# Fitting a nanobody to a Sel1 repeat protein

The surface this nanobody covers is mostly helical and belongs to a Sel1 repeat family protein from Frankia canadensis. It mixes small nonpolar patches of leucine and alanine with asparagines, which offer hydrogen bonds, and aspartates, which offer negative charge.

Target sequence: MGDTDAMANLGLLLSTQWDPPDLAGARHWYERAADDGGHTGAMTNLGNLLADRWDPPDLPGARHWYERAAAVGDTDAMANLGLLLSTQWDPPDLAGARHWYERAAAVGDTDATANLGDRPRTT

Starting nanobody: DVQLVESGGGLVQAGGSLRVSCAASGRTFSIMAVGWFRQAPGKEREFVAAIKTIGGSTYYADSVKGRFTISRDSAKNTVYLQMNSLKPEDTAVYYCAAQRFGYGDGISLPGLYRYWGQGTQVTVSS

Structure prediction before any mutation:
Amino acid sequence: MGDTDAMANLGLLLSTQWDPPDLAGARHWYERAADDGGHTGAMTNLGNLLADRWDPPDLPGARHWYERAAAVGDTDAMANLGLLLSTQWDPPDLAGARHWYERAAAVGDTDATANLGDRPRTT
Amino acid sequence: DVQLVESGGGLVQAGGSLRVSCAASGRTFSIMAVGWFRQAPGKEREFVAAIKTIGGSTYYADSVKGRFTISRDSAKNTVYLQMNSLKPEDTAVYYCAAQRFGYGDGISLPGLYRYWGQGTQVTVSS
Repeated sequence: MGDTDAMANLGLLLSTQWDPPDLAGARHWYERAADDGGHTGAMTNLGNLLADRWDPPDLPGARHWYERAAAVGDTDAMANLGLLLSTQWDPPDLAGARHWYERAAAVGDTDATANLGDRPRTT
Repeated sequence: DVQLVESGGGLVQAGGSLRVSCAASGRTFSIMAVGWFRQAPGKEREFVAAIKTIGGSTYYADSVKGRFTISRDSAKNTVYLQMNSLKPEDTAVYYCAAQRFGYGDGISLPGLYRYWGQGTQVTVSS
């Protein structure tokens, strides 16, 4: 039970397999995975839970967790920051959103796969 | 608000090919991933393939790797699933789905997809 991957998976289980979802339980286990082990996927999923599924939304909390995941290169967190700042923040922070979208695109372009477009990435 | 419409389903003989399409409309800039799921009669819905809209990473279920290819035309807001070497076991209703937020894991989990199409039938005869 000290396995941070197991903690993150428990967060996913509680938020997706329960009816109704156990969002408080999911938050608890994502926080444990993020705090105890620096689990990047848990940080991103915790941000999503706070911004999109929490009532009322905890947008400052979501931003905090996305920023932590983005600091270690999580492209999903960068893109989610762009979405949060442009569509949920009041007033919108369009300059900040552009910054984070540009960061996500730049990291995505450096993921190594053969690509025939104007970008070096394919899968 | 995002709307997804699938097209291109039909009847095909085993070994044949088919391309299904998923056209997105509405607030499409806010979609972070598009996925295909399928459900055969008497079976649970299963993940087929997904593509992220930023970076273009693709993901496939083991059962379709090497036979199916997912791609995206961003100018048309359309995602394609090219299905080659089709088998009777591929017979199912194919659903397009989209994630609003990108997830660190869970690309194969239907519960993390916010938007869903109505489905298109693919039938593979032997």

Residues are numbered sequentially along each chain, without an antibody numbering scheme. Every structure and outcome here is computed rather than measured.

At the start, the binder's CDR1 loop lies against target A79, L83 and T87, and CDR2 reaches target D76 and A104. CDR3 spans the target's polar N45, N48, D52 and N80 and extends to L12 and T16. Each design makes replacements in the running best, initially the starting nanobody, and is compared with it.

## 1. I54S and L109K

Binder I54, in CDR2, rests on target A104, and L109, in CDR3, on target L12. With serine and lysine there, predicted binding is weaker.

S54 finds no lasting partner, while K109 lies along target L12 and T16. Both replacements put polar groups where hydrocarbon met hydrocarbon, so either could be responsible. The starting nanobody remains the running best.

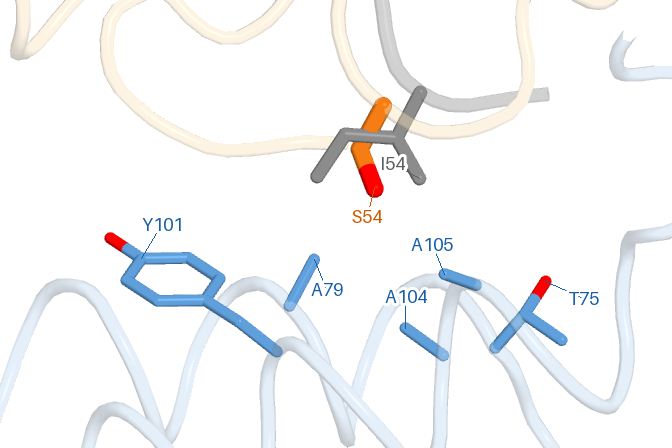
I54S beside target A79, Y101, A104 and A105, with the old side chain gray, the new one orange and target residues blue. These views use one predicted model apiece and draw its polar contacts as dashes; the text goes by what most predictions agree on, which may be fewer bonds.

## 2. M32L

Binder M32, in CDR1, sits against target A79 and L83. Leucine increases predicted affinity, and this design becomes the running best.

L32 keeps both partners and adds target N80. As the binder resettles, its I54 reaches target A79 and its F101 reaches A51 and Y66, although G104 loses a backbone hydrogen bond to N45. A compact, branched side chain probably seats the neighboring loops better.

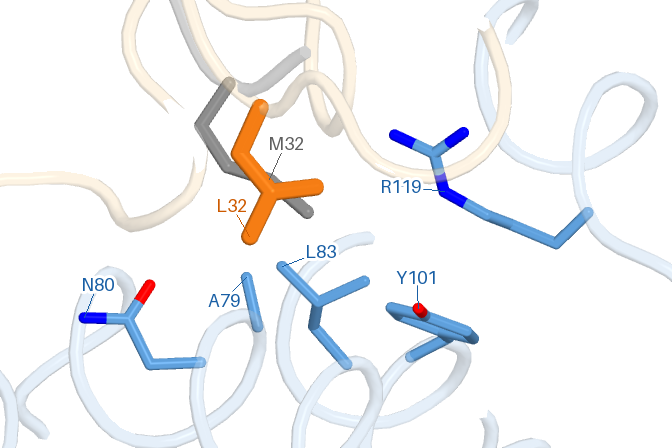
M32L with target A79, N80 and L83.

## 3. P110E

Binder P110, in CDR3, has no regular contact with the target. Predicted affinity decreases sharply with glutamate, and proline stays.

E110 has no partner either, and binder F101 loses target A51. The contacts hardly explain so large a change. Proline restricts the backbone, so it may hold CDR3 in a useful shape.

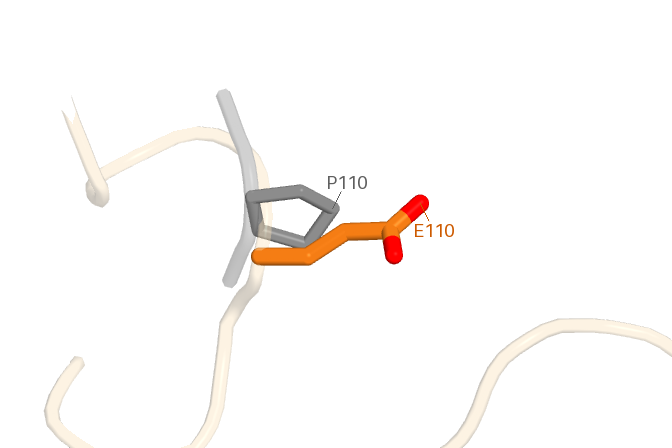
P110E, with no target residue near enough to be drawn.

## 4. I31L, T53G and I54R

Binder I31, in CDR1, makes no persistent contact. In CDR2, the T53 backbone hydrogen-bonds to target N115, and I54 covers target A79, Y101, A104 and A105. Predicted binding is much weaker, and the set is dropped.

L31 gains target Y101, but G53 loses the hydrogen bond and R54 touches only T75 and A104. Binder F29 and L32 also lose nonpolar contacts. Arginine may suit the alanine-rich patch poorly, or glycine may loosen the loop.

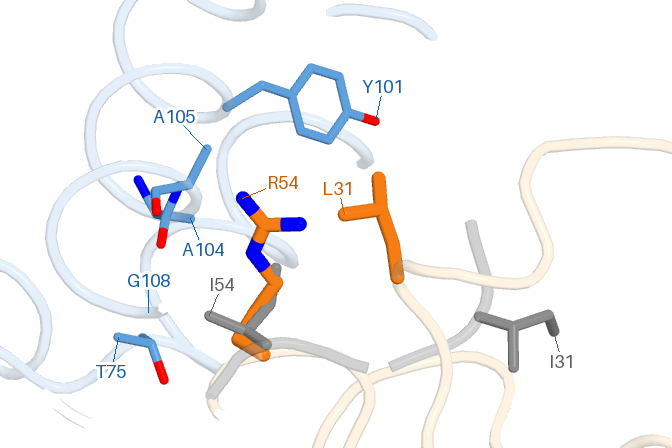
I54R and I31L near target T75, Y101 and A104, with the old binder laid onto the new pose.

## 5. K52R, F101L and G102S

Binder K52, in CDR2, forms a salt bridge with target D76. In CDR3, F101 nestles among target N48, A51, D52, Y66, N80 and L83, and the G102 backbone hydrogen-bonds to N48 and N80. Together the replacements decrease predicted affinity, so none is kept.

R52 retains the salt bridge, and S102 retains the hydrogen bonds while touching D76. L101, however, falls short of A51, Y66 and L83. The missing aromatic ring is the likeliest cause, though it is not tested alone.

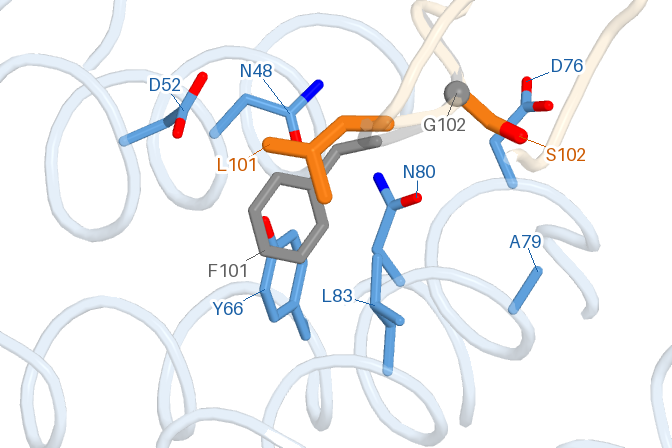
F101L and G102S among target N48, D52, Y66, D76, N80 and L83.

## 6. F29L, G102K and G104D

Binder F29, in CDR1, touches target T87 and P120. The G102 backbone bonds to target N48 and N80, and that of G104 to D76. Predicted binding becomes far weaker, and the running best stands.

The complex is too uncertain for its contacts to be read. An aspartate near target D76 could be repelled, and replacing both glycines could strain the loop, but these are conjectures.

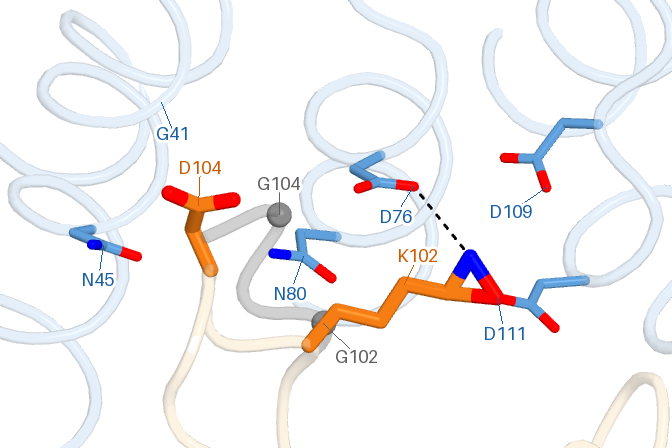
G102K and G104D near target N45, D76 and N80.

## 7. F101V and Y103L

Binder F101 occupies the site around target A51, Y66 and L83, while Y103 leans on target N45 and N48. Predicted affinity decreases greatly, and both rings are retained.

No reliable binding arrangement emerges. Smaller aliphatic side chains probably cannot supply the broad surface that these rings present at the center of the interface.

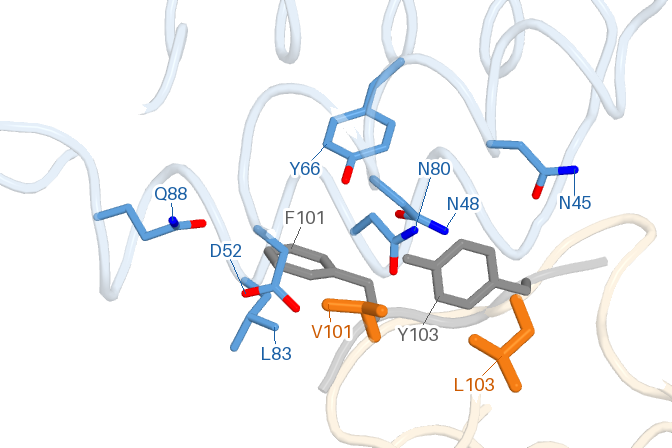
F101V and Y103L with target N45, N48, Y66 and L83.

## 8. G102L and L109I

Binder G102 holds target N48 and N80 through its backbone alone, and L109 meets target L12. Predicted binding is much stronger, making this the running best.

L102 preserves the hydrogen bonds and lays its side chain against target D76. I109 only grazes L12, which binder L112 now reaches. Leucine at 102 plausibly fills empty space and steadies the backbone, but the contributions of the replacements cannot be separated.

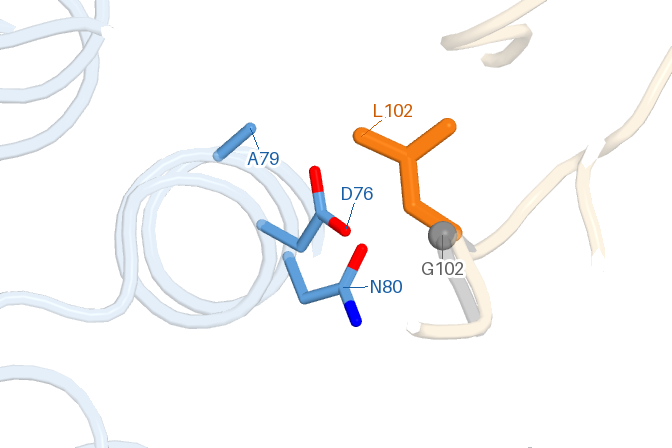
G102L beside target D76, A79 and N80.

## 9. S30G, L102F and Y103W

Binder S30, in CDR1, brushes target L83. L102 contacts target N48, D76 and N80, and Y103 lies on N45 and N48. Predicted affinity decreases, leaving the running best unchanged.

G30 and F102 keep the old partners, and W103 adds target L49 and R53. Meanwhile binder F101 loses N48 and L112 loses L12. The larger rings may displace their neighbors, so extra contacts need not mean a better fit.

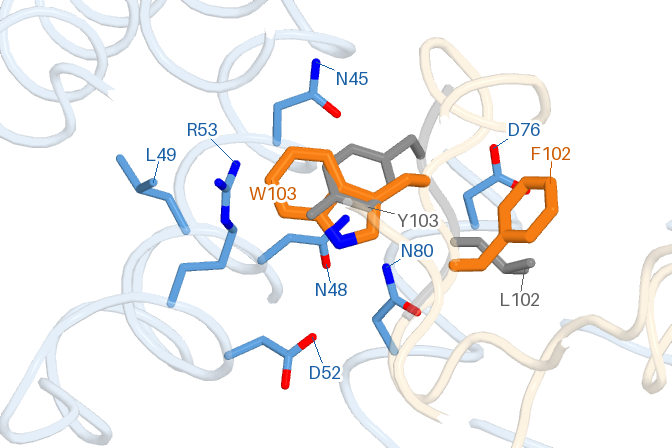
Y103W and L102F with target N45, N48, L49, R53 and D76.

## 10. F29Y, L32R and R100W

Binder F29 rests on target T87, and L32 on A79 and L83. R100, in CDR3, forms a salt bridge with target D52 and a hydrogen bond with Q88. The result is far weaker predicted binding, and the design is set aside.

Y29 keeps T87. R32 gives up A79 and hydrogen-bonds to target Y101, while W100 trades its polar links for contact with L83. Charge at the nonpolar patch, or crowding around L83, could account for the loss.

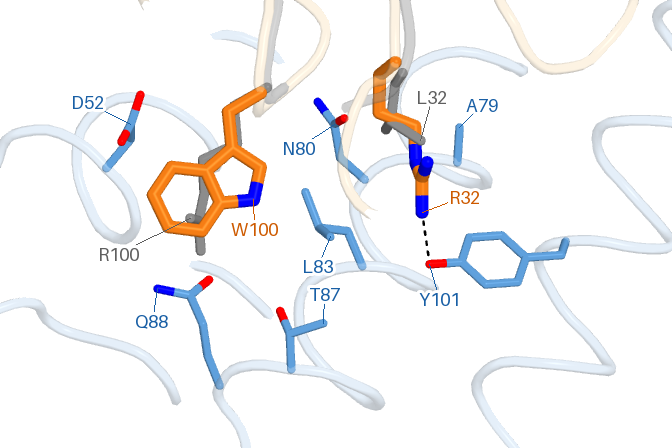
L32R and R100W near target D52, A79, L83, Q88 and Y101.

## 11. L32F and I54V

Binder L32 touches target A79 and L83, and I54 covers the adjoining patch of A79, Y101, A104 and A105. Predicted affinity decreases steeply, so neither replacement is carried forward.

F32 adds target Y101, but V54 drops out of contact. Binder F29 loses T87, and R100 loses its salt bridge. Both new residues are hydrophobic, which points to shape: phenylalanine may be too bulky, or valine too short.

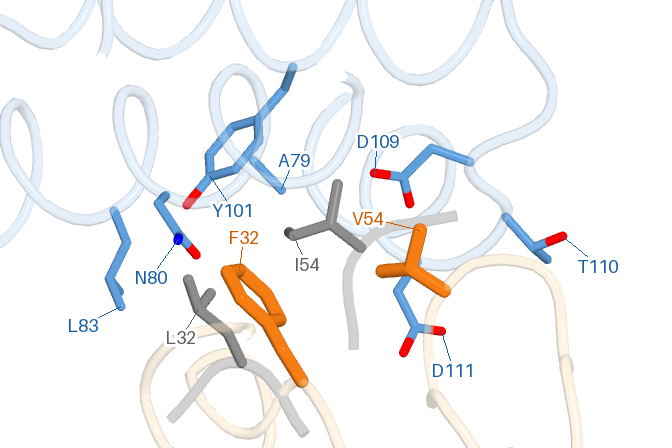
L32F and I54V near target A79, L83 and Y101.

## 12. I51V, R100K and L102V

Binder I51, in CDR2, has no stable target partner. R100 engages target D52 and Q88, and L102 contacts N48, D76 and N80. Predicted affinity increases, and all three replacements enter the running best.

V51 remains out of contact, K100 leaves its polar partners for target L83, and V102 preserves leucine's contacts. Binder Y103 now hydrogen-bonds to D52, the G104 backbone bonds to D76, and I109 reaches T16, though F101, Y103 and L112 each lose some packing. The resettled loop seems to compensate for the lost salt bridge, but no single replacement can be credited.

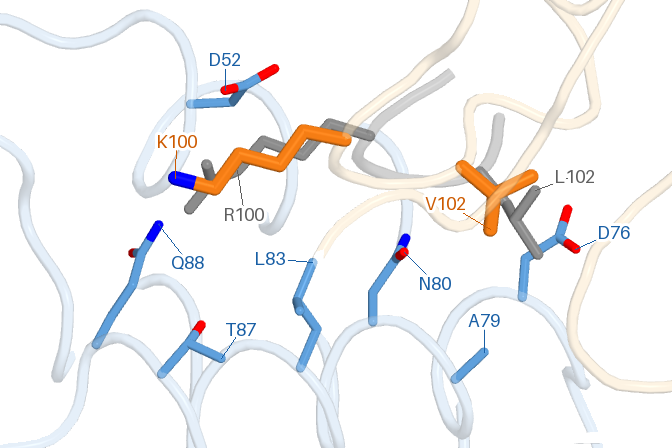
L102V and R100K with target D52, D76, N80, L83 and Q88.

## 13. S30G, V102G and Y103Q

Binder S30 skims target L83, and V102 contacts N48, D76 and N80. Y103 lies against N48 and D52, hydrogen-bonding to the latter. Predicted binding is much weaker, and the replacements are discarded.

The binder's placement is too doubtful to interpret. Losing the valine side chain and tyrosine ring together may leave the middle of CDR3 without support.

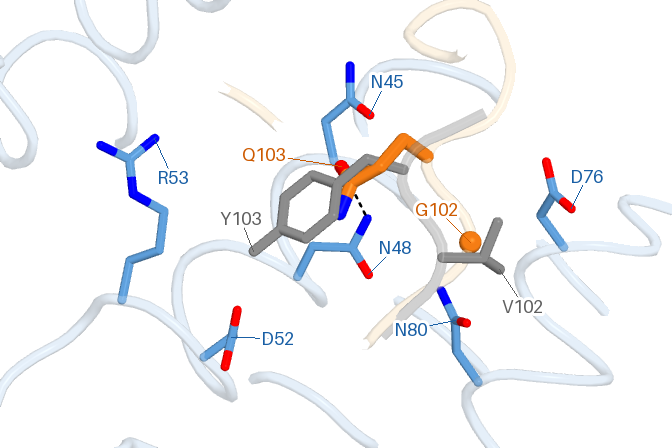
V102G and Y103Q near target N48, D52, D76 and N80.

## 14. I109V

Binder I109 touches target L12 and T16. With valine, predicted affinity is about the same, and the running best keeps isoleucine.

V109 holds T16 but loses L12, suggesting that this particular contact contributes little.

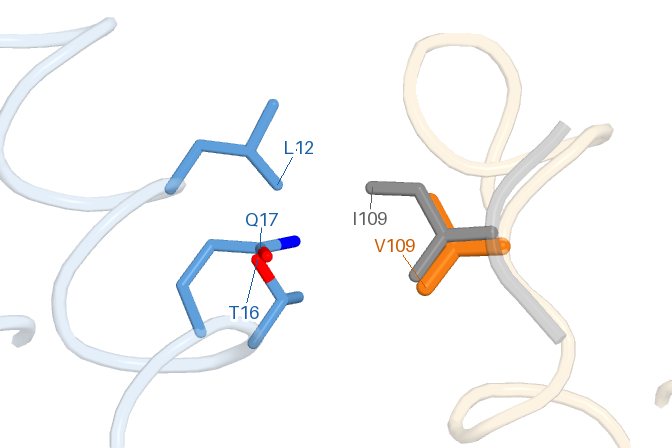
I109V beside target L12, T16 and Q17.

## 15. G56L

Binder G56, in CDR2, lightly touches target A112. Leucine leaves predicted binding essentially unchanged and is not adopted.

L56 makes no lasting contact, although binder L32 picks up target N80. A hydrophobic side chain probably offers little when it has no surface to cover.

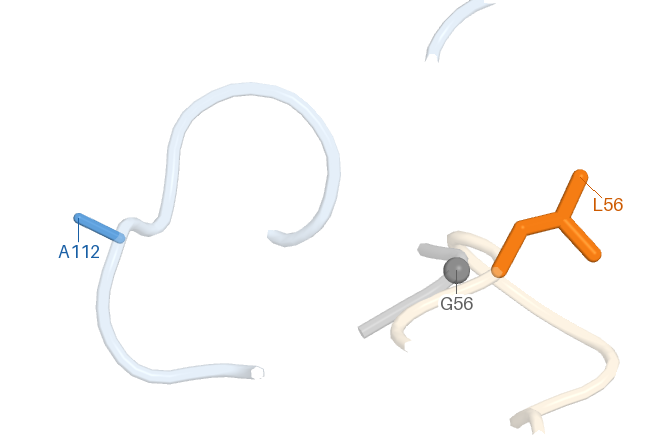
G56L near target A112.

## 16. R114K

Binder R114, in CDR3, forms a salt bridge with target D52. Predicted affinity holds roughly level with lysine, so arginine stays.

K114 makes the same bridge. Either positively charged group appears able to serve here.

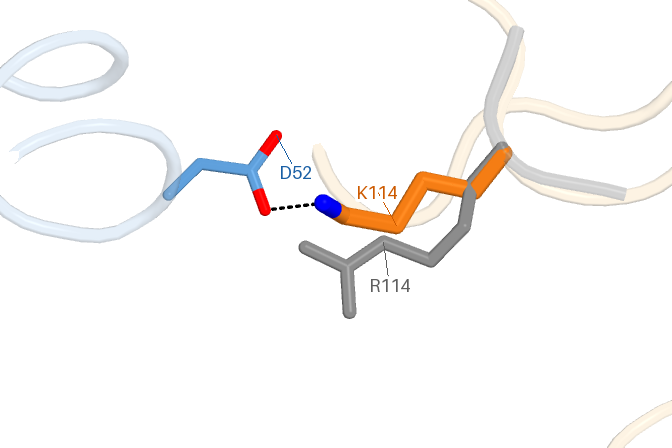
R114K with target D52.

## 17. V102G and I109L

Binder V102 bonds to target N48 and N80 and presses against D76, while I109 meets L12 and T16. Restoring the starting residues greatly decreases predicted affinity, and the running best is unchanged.

G102 keeps the hydrogen bonds but loses D76, and L109 touches only L12. Binder F101 slips from target A51, Y66 and L84, which regaining N48 and a salt bridge from K100 to D52 does not offset. This echoes design 8: a side chain at 102 may help position F101, although 109 again changes alongside it.

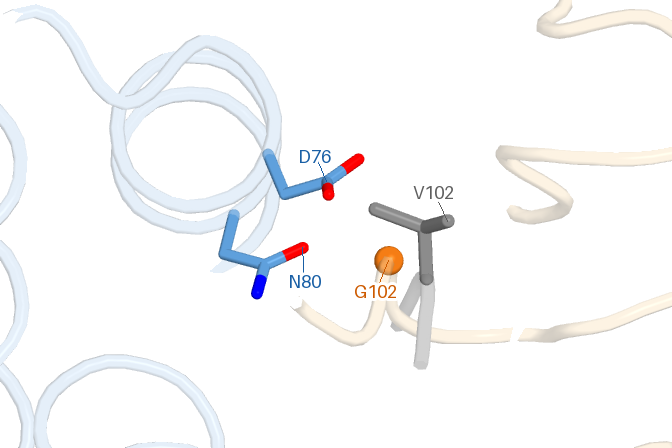
V102G beside target D76 and N80.

## 18. F29M

Binder F29 rests on target T87. Methionine makes no appreciable difference to predicted binding, and phenylalanine is retained.

M29 leaves T87 and just reaches L83, so the ring seems dispensable at this edge of the interface.

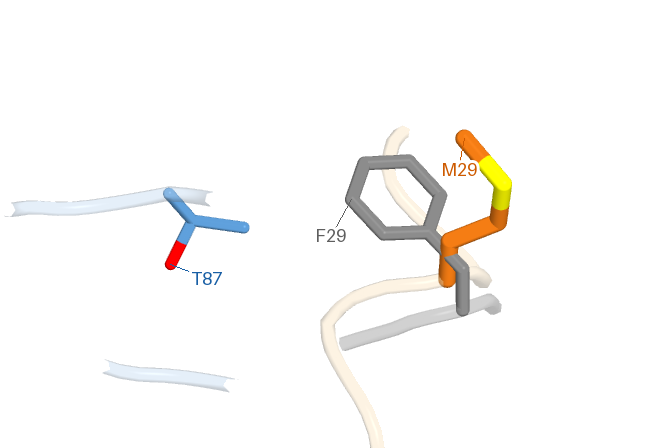
F29M near target T87.

## What this target wants from a binder

The best overall is design 12, which differs from the start by M32L, I51V, R100K, G102V and L109I. Its predicted binding is much stronger than that of the starting nanobody, and its modelled interface is confident.

Final nanobody: DVQLVESGGGLVQAGGSLRVSCAASGRTFSILAVGWFRQAPGKEREFVAAVKTIGGSTYYADSVKGRFTISRDSAKNTVYLQMNSLKPEDTAVYYCAAQKFVYGDGISIPGLYRYWGQGTQVTVSS

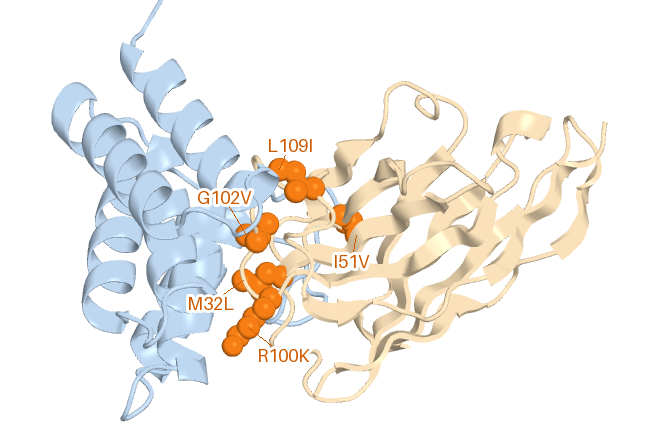
The whole final complex, with the target pale blue, the binder pale orange and side chains that differ from the start as orange spheres.

The predictions favor an interface centered on CDR3. Binder position 101 suits phenylalanine, reaching target A51, Y66, L83 and L84. Position 102 suits valine or leucine against target D76, with its backbone bonded to N48 and N80. Tyrosine at 103 supplies both a ring and a hydrogen bond to D52. These preferences rest on combined replacements.

Around that center, the predictions favor medium-sized hydrophobic side chains: leucine at 32 for target A79 and L83, the only gain traced to a single replacement, and isoleucine at 54 for the patch around A104. Positive charges at binder 52 and 114 pair with target D76 and D52, whereas a salt bridge from 100 appears optional. Binder positions 29, 56 and 109 tolerate some change.

The predictions argue against glutamate in place of binder P110, even though that position does not touch the target. They also disfavor, less certainly, shrinking the rings at 101 and 103, returning 102 to glycine, enlarging 102 and 103 together, and putting charge or the wrong bulk at 32 and 54.